Nanobody designs against an Enterobacteriaceae HTH araC/xylS-type domain-containing protein

Target sequence: MHVITATALVKELIAGLFCDDYSKPSQRKMALLLLEILSEAPPLAAELPMPHDERLACAARELLVNHRWEASLSDLAYIATMSERTFSRLFIKDTGFSFRTWKQRARICASLDLLANGISIKQVAYQLGFSCPAAFTAAFRAILDSTPRDFLP

Starting nanobody, numbered sequentially along the chain: QVQLQESGGGTVQPGGSLKLSCSAAPELKYPIEMTGWFRQAPGQEREFVAGIDLFDGKTYYADSVKGRFTISRDNAMNAVYLQMNSVKAEDTAVYYCAADPSYLDIRNEEDYDYWGQGTQVTVSS

The two are predicted to dock like this:
Amino acid sequence: MHVITATALVKELIAGLFCDDYSKPSQRKMALLLLEILSEAPPLAAELPMPHDERLACAARELLVNHRWEASLSDLAYIATMSERTFSRLFIKDTGFSFRTWKQRARICASLDLLANGISIKQVAYQLGFSCPAAFTAAFRAILDSTPRDFLP
Amino acid sequence: QVQLQESGGGTVQPGGSLKLSCSAAPELKYPIEMTGWFRQAPGQEREFVAGIDLFDGKTYYADSVKGRFTISRDNAMNAVYLQMNSVKAEDTAVYYCAADPSYLDIRNEEDYDYWGQGTQVTVSS
Repeated sequence: MHVITATALVKELIAGLFCDDYSKPSQRKMALLLLEILSEAPPLAAELPMPHDERLACAARELLVNHRWEASLSDLAYIATMSERTFSRLFIKDTGFSFRTWKQRARICASLDLLANGISIKQVAYQLGFSCPAAFTAAFRAILDSTPRDFLP
Repeated sequence: QVQLQESGGGTVQPGGSLKLSCSAAPELKYPIEMTGWFRQAPGQEREFVAGIDLFDGKTYYADSVKGRFTISRDNAMNAVYLQMNSVKAEDTAVYYCAADPSYLDIRNEEDYDYWGQGTQVTVSS
């Protein structure tokens, strides 16, 4: 999963594309520059590794695709047809992260799309199952070294 | 091989205080998610003393030490501490630090893969 950080330059280029103050040739150049920047952007340091084991990958996809942010370790171990201990040990081996750390990284990755669509920090925290906006902001800073406000339009 | 080091053990008078520390070797393959202190008195089974969930910072205590012992962490030093206050004779034991890269049952010694060698705490007049 690749996540692209929305920089101030990217935000201004997007705004310029919908601004009547610029000529069509200038807007075309802005669009080309935006496409080049997006194609050259390095993956965020918080890239989300997927497990290699097919049963673990199935459980991880279930979490991500169905937004099961409240699913417990035991819920996913059950889906993977493993004991909690086996799930935990293999998940770390395959991804380098405990399931809880991996899940929090996944929630922060999911937050970027919500923020880019202008959903408020309070609502993003709620939708991703954080206890409060401060908990979301702390996790966001810990993983991405930036603030959620930097990703709002 | 031993991947944790305890320190701070020794002799202390009843009612006194002692601080144990546990540090992980920097070469551990996976980040630690839980750390626990266990103790074993002569002729007794090893028992849980205190634990800290390193993901969310929650702390857990055996009833026998609640209110007297405090577990804490220092992220900069990559260390976990056990502050022992108001110690009693029954606190005399070898104290072991344990850690694991996953969070399962913080009170269950079988859920910890990494162990220190132990440090002696003796409470005597």

All structures and binding outcomes here are computed predictions, and none has been measured experimentally.

1. Ser102Phe replaces a CDR3 serine that hydrogen-bonds to target Arg89. Against the baseline, at this point the starting nanobody, it likely loses on binding by a wide margin. The variant has no reliable placement on the target. The lost hydrogen bond may matter in this version of the loop, but there are no contacts to confirm it.

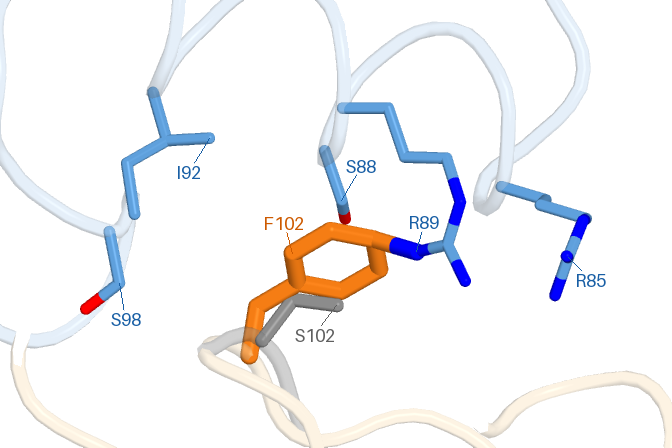
Ser102Phe near target Ser88, Arg89 and Ile92, with the old side chain gray, the new one orange and target residues blue. These views use one predicted model apiece and draw its polar contacts as dashes; the text goes by what most predictions agree on, which may be fewer bonds.

2. Leu104Ser + Asp111Tyr changes two CDR3 residues: the leucine rests against target Glu84 and Arg85, and the aspartate forms a salt bridge with Arg85. This binder should bind less avidly than the baseline. Ser104 makes no lasting contact and Tyr111 only grazes Arg85, although binder Asp113 gains a salt bridge to that arginine. Either the lost packing or the lost charge could be responsible.

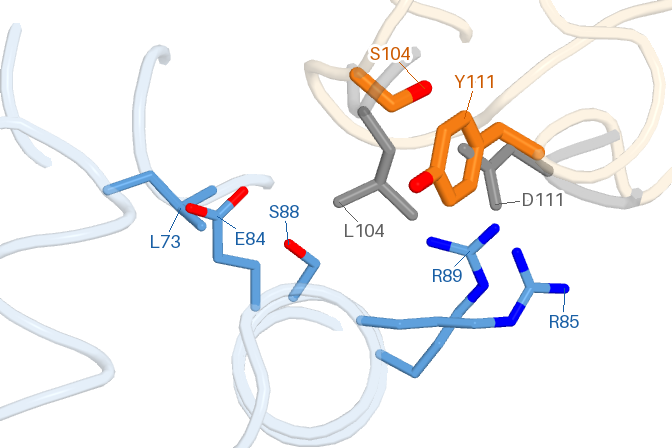
Leu104Ser + Asp111Tyr near target Glu84, Arg85 and Arg89.

3. Ser102Glu puts an acid in place of the CDR3 serine hydrogen-bonded to target Arg89. It seems to diminish predicted affinity, and the binding geometry becomes uncertain. Glutamate can pair with arginine, but binder Asp100 and Asp113 already engage this one, so more negative charge may crowd the site.

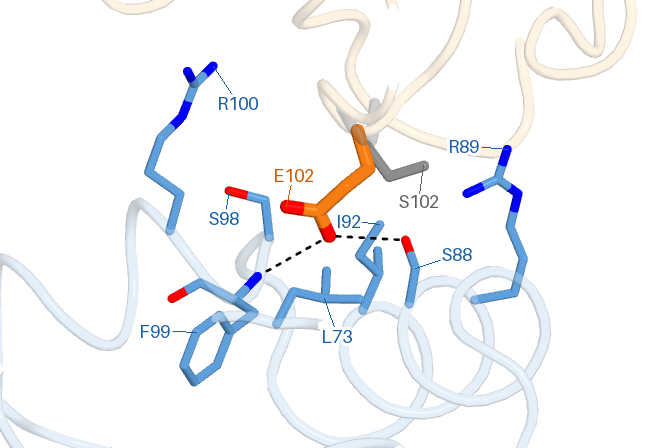
Ser102Glu near target Ser88, Arg89 and Ile92.

4. Glu33Asp shortens a CDR1 residue that forms a salt bridge with target Arg100, hydrogen-bonds to Ser98 and Thr101, and lies against Ser98. It likely loses to the baseline on binding. Asp33 keeps the salt bridge and the Ser98 hydrogen bond but gives up the Thr101 bond and the packing, while binder Leu104 gains contact with target Ser88. Glutamate's extra methylene probably supplies the reach to serve all these partners.

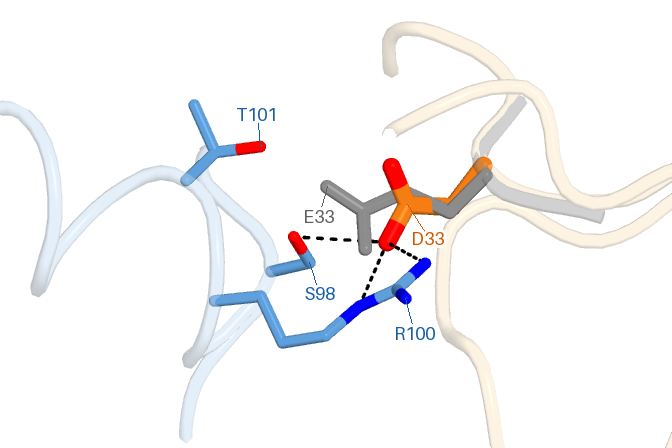
Glu33Asp near target Ser98, Arg100 and Thr101.

5. Phe55Gln replaces a CDR2 ring that lies across target Arg100, Thr101 and Gln104. This binder should bind about as avidly as the baseline. Gln55 touches Arg100 and hydrogen-bonds to it, which may offset the lost ring contacts. Elsewhere, binder Leu104 meets target Ser88, and binder Glu33 loses its packing against target Ser98. The baseline keeps Phe55.

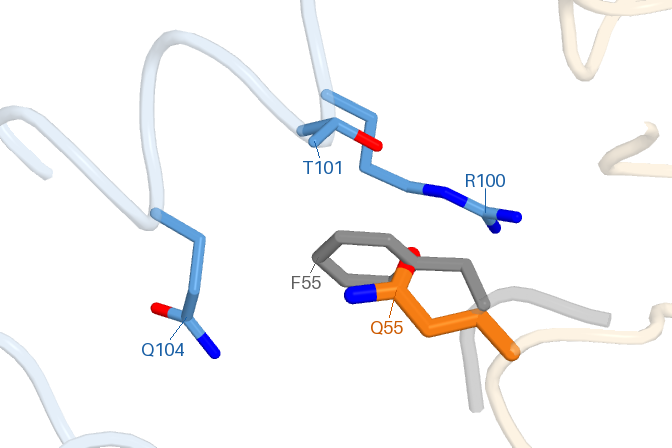
Phe55Gln near target Arg100, Thr101 and Gln104.

6. Asp100Asn neutralizes a CDR3 aspartate that forms a salt bridge with target Arg89. It seems to enhance predicted affinity and becomes the baseline. Asn100 has no persistent target contact, and binder Glu33 shifts its packing from target Ser98 to Arg100. These contacts do not readily explain the gain. With binder Asp113 also serving Arg89, a second acid may cost more to desolvate than it returns.

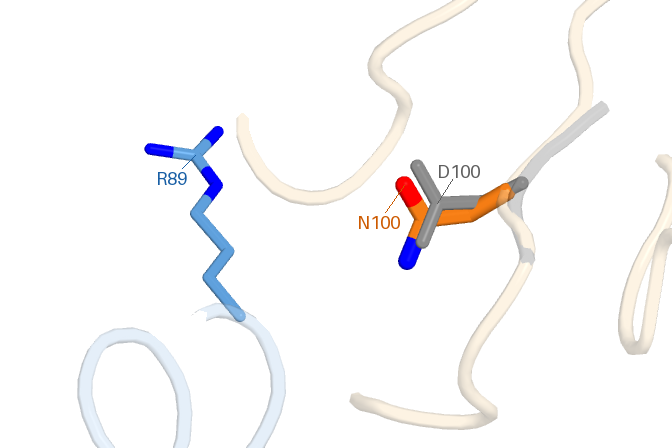
Asp100Asn near target Arg89.

7. Asp53Trp + Asp56Gln removes two CDR2 acids: Asp53 forms a salt bridge with target Arg100, while Asp56 has no consistent target contact. The pair likely loses heavily to the baseline on binding. No dependable complex emerges. Trading the salt bridge for a bulky indole is the more plausible cause, though this design alone cannot separate the substitutions.

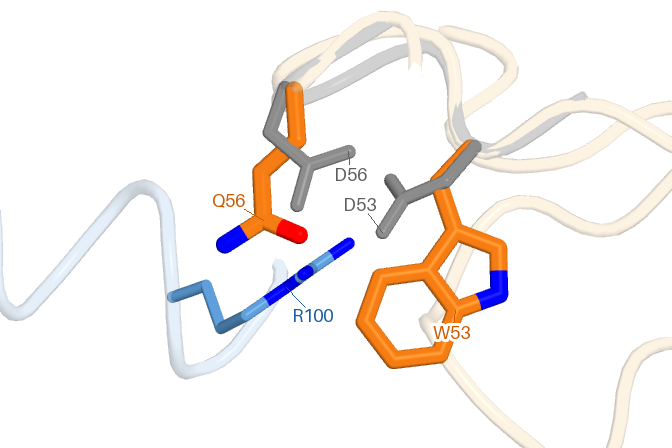
Asp53Trp + Asp56Gln, overlaid on the baseline pose, near target Arg100.

8. Tyr103Pro replaces a CDR3 ring that sits against target Arg100. This binder should bind less avidly than the baseline. Pro103 still touches Arg100, but binder Glu33 loses its packing there. Binder Ser102 gains a hydrogen bond to target Ser88, and binder Glu110 a backbone hydrogen bond to target Arg89. Proline offers the arginine no aromatic face and may also reshape the loop.

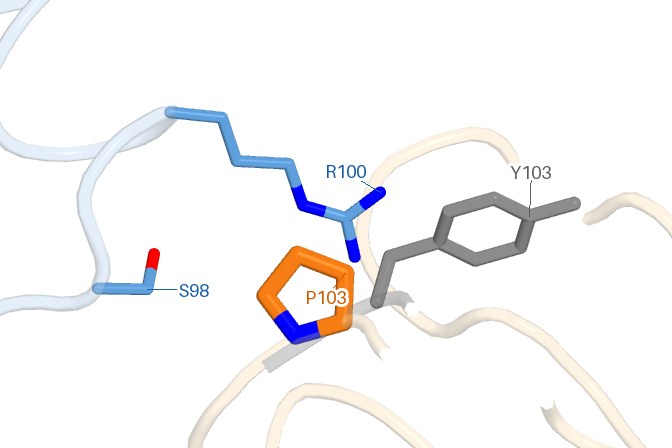
Tyr103Pro near target Ser98 and Arg100.

9. Tyr30Phe removes the hydroxyl from a CDR1 residue that contacts helical Ile92 and loop residue Gly96 on the target. It seems to diminish predicted affinity. Phe30 keeps the Ile92 contact but no longer reaches Gly96, suggesting that the hydroxyl end of the ring helps it fit against the target loop.

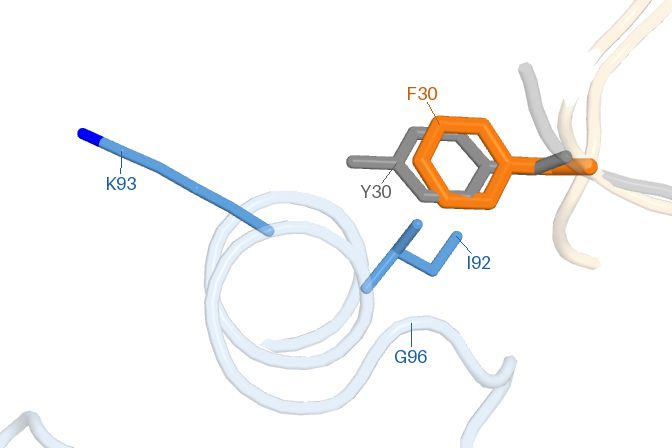
Tyr30Phe near target Ile92, Lys93 and Gly96.

10. Asp53Trp, this time alone, replaces the CDR2 aspartate paired with target Arg100. Against the baseline, it likely loses badly on binding. The model again cannot settle on a placement, so this substitution is enough to account for the loss in design 7. Missing charge, added bulk or both may be the cause.

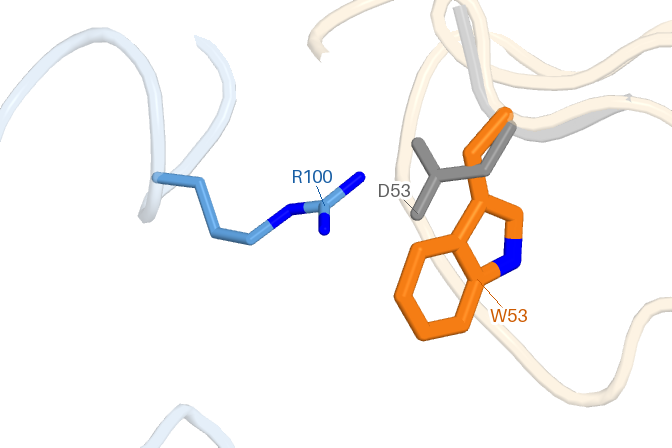
Asp53Trp, overlaid on the baseline pose, near target Arg100.

11. Asp53Glu + Phe55Asn lengthens the CDR2 acid paired with target Arg100 and replaces the ring touching Arg100 and Gln104. This binder should bind far less avidly than the baseline. Its position on the target is unresolved. Because glutamine is tolerated at binder position 55, suspicion falls on Glu53, which keeps the charge but may misplace it. The shorter Asn55 could also contribute.

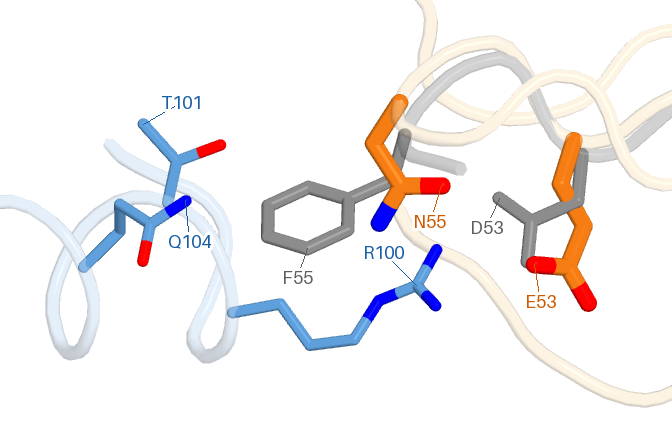
Asp53Glu + Phe55Asn, overlaid on the baseline pose, near target Arg100, Thr101 and Gln104.

12. Ser102Phe returns, now in a CDR3 that carries Asn100 and whose serine only brushes target Ser88 and Ser98. It seems to enhance predicted affinity and joins the baseline. Phe102 lies against Ser88, Arg89 and Ile92 on the target helix, where a ring can cover both the isoleucine and the arginine's aliphatic stem. The only sequence difference from design 1 is Asp100Asn. With that salt bridge gone, the loop or Arg89 may be freer to accommodate the ring.

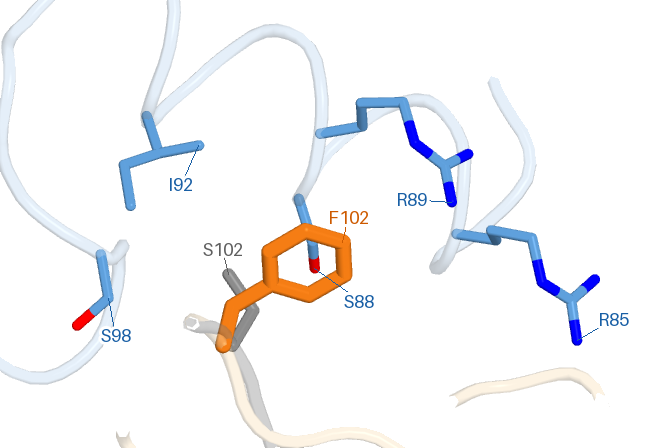
Ser102Phe in the Asn100 background, near target Ser88, Arg89 and Ile92.

13. Phe102Tyr + Glu110Lys alters the CDR3 ring on target Ser88, Arg89 and Ile92, and reverses the charge of a residue in marginal contact with target Arg85. The pair likely ties with the baseline on binding and is not kept. Tyr102 makes the same contacts, and Lys110 stays peripheral. Unless their effects cancel, either ring suits position 102 and the charge at 110 matters little.

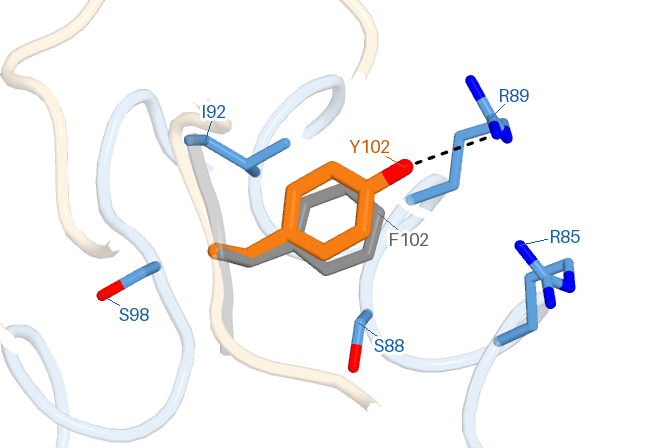
Phe102Tyr near target Ser88, Arg89 and Ile92.

14. Pro101Phe + Leu104Val replaces CDR3 residues that rest against target Ile92 and Arg85, respectively. This binder should bind more avidly than the baseline, and both substitutions are carried forward. Phe101 only skims target Ile92 and Ser98, and Val104 has no sustained contact. At target Arg85, binder Asp111 trades its salt bridge for a backbone hydrogen bond, and binder Asp113 gains a salt bridge. The benefit may come from a repositioned loop, and neither substitution can be credited alone.

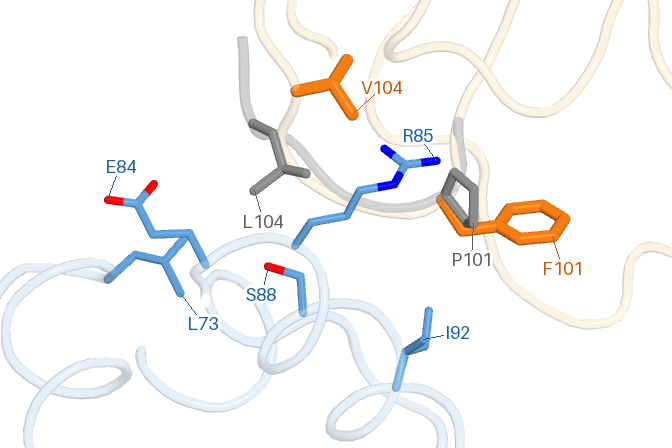
Pro101Phe + Leu104Val near target Glu84, Arg85 and Ile92.

15. Tyr30Trp + Asp111Ser enlarges the CDR1 ring on target Ile92 and Gly96, and replaces the CDR3 residue that has a backbone hydrogen bond to target Arg85. The pair seems to diminish predicted affinity sharply, so the baseline stands. No trustworthy bound structure results. Tryptophan may fit poorly beside the target loop, or serine may unsettle CDR3, and the two effects cannot be separated.

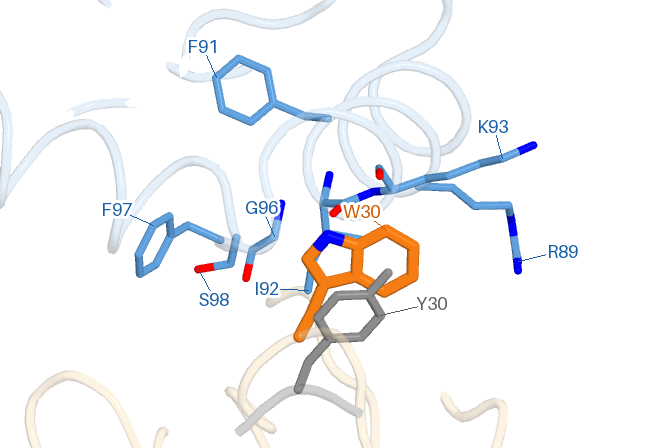
Tyr30Trp, overlaid on the baseline pose, near target Ile92, Lys93 and Gly96.

The best overall is design 14, which carries Asp100Asn + Pro101Phe + Ser102Phe + Leu104Val. It is predicted to bind far better than the starting nanobody, with a confidently modelled interface.

Final sequence: QVQLQESGGGTVQPGGSLKLSCSAAPELKYPIEMTGWFRQAPGQEREFVAGIDLFDGKTYYADSVKGRFTISRDNAMNAVYLQMNSVKAEDTAVYYCAANFFYVDIRNEEDYDYWGQGTQVTVSS

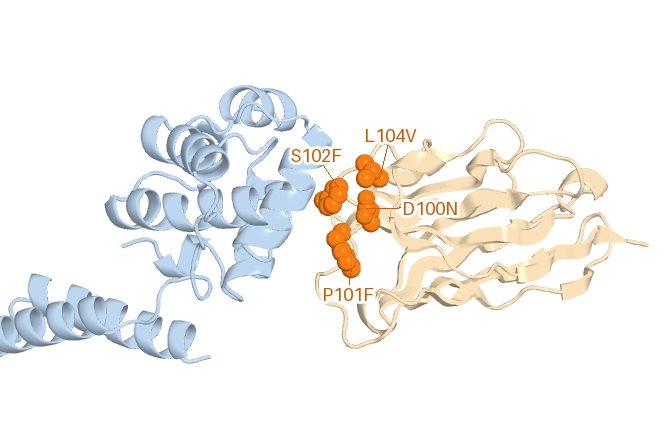
The final complex, with the target pale blue, the binder pale orange and the side chains that differ from the start as orange spheres.

The predictions favor a binder that surrounds target Arg100 with acids and rings. Binder Glu33 has the length to pair with it while hydrogen-bonding to target Ser98 and Thr101, and binder Asp53 supplies a short acidic partner. Binder Tyr103 and Phe55 cover the arginine, although glutamine is tolerated at 55. Target Ile92 and Gly96 favor tyrosine at binder position 30.

Along target Arg85 to Arg89, the predictions favor an aromatic ring at binder position 102, seen to help only with neutral Asn100. Binder Asp113 pairs with both arginines, supported by the backbone hydrogen bond from binder Asp111 to Arg85. Binder Phe101 and Val104 are best kept together.

The predictions argue against shortening Glu33, enlarging Asp53, removing the Tyr30 hydroxyl or placing proline at 103. Replacing Asp111 also warrants caution, though it is tested only in combination. Despite the target's arginines, more acid is not always favored: Glu102 lowers predicted affinity in the starting loop, while neutralizing Asp100 raises it.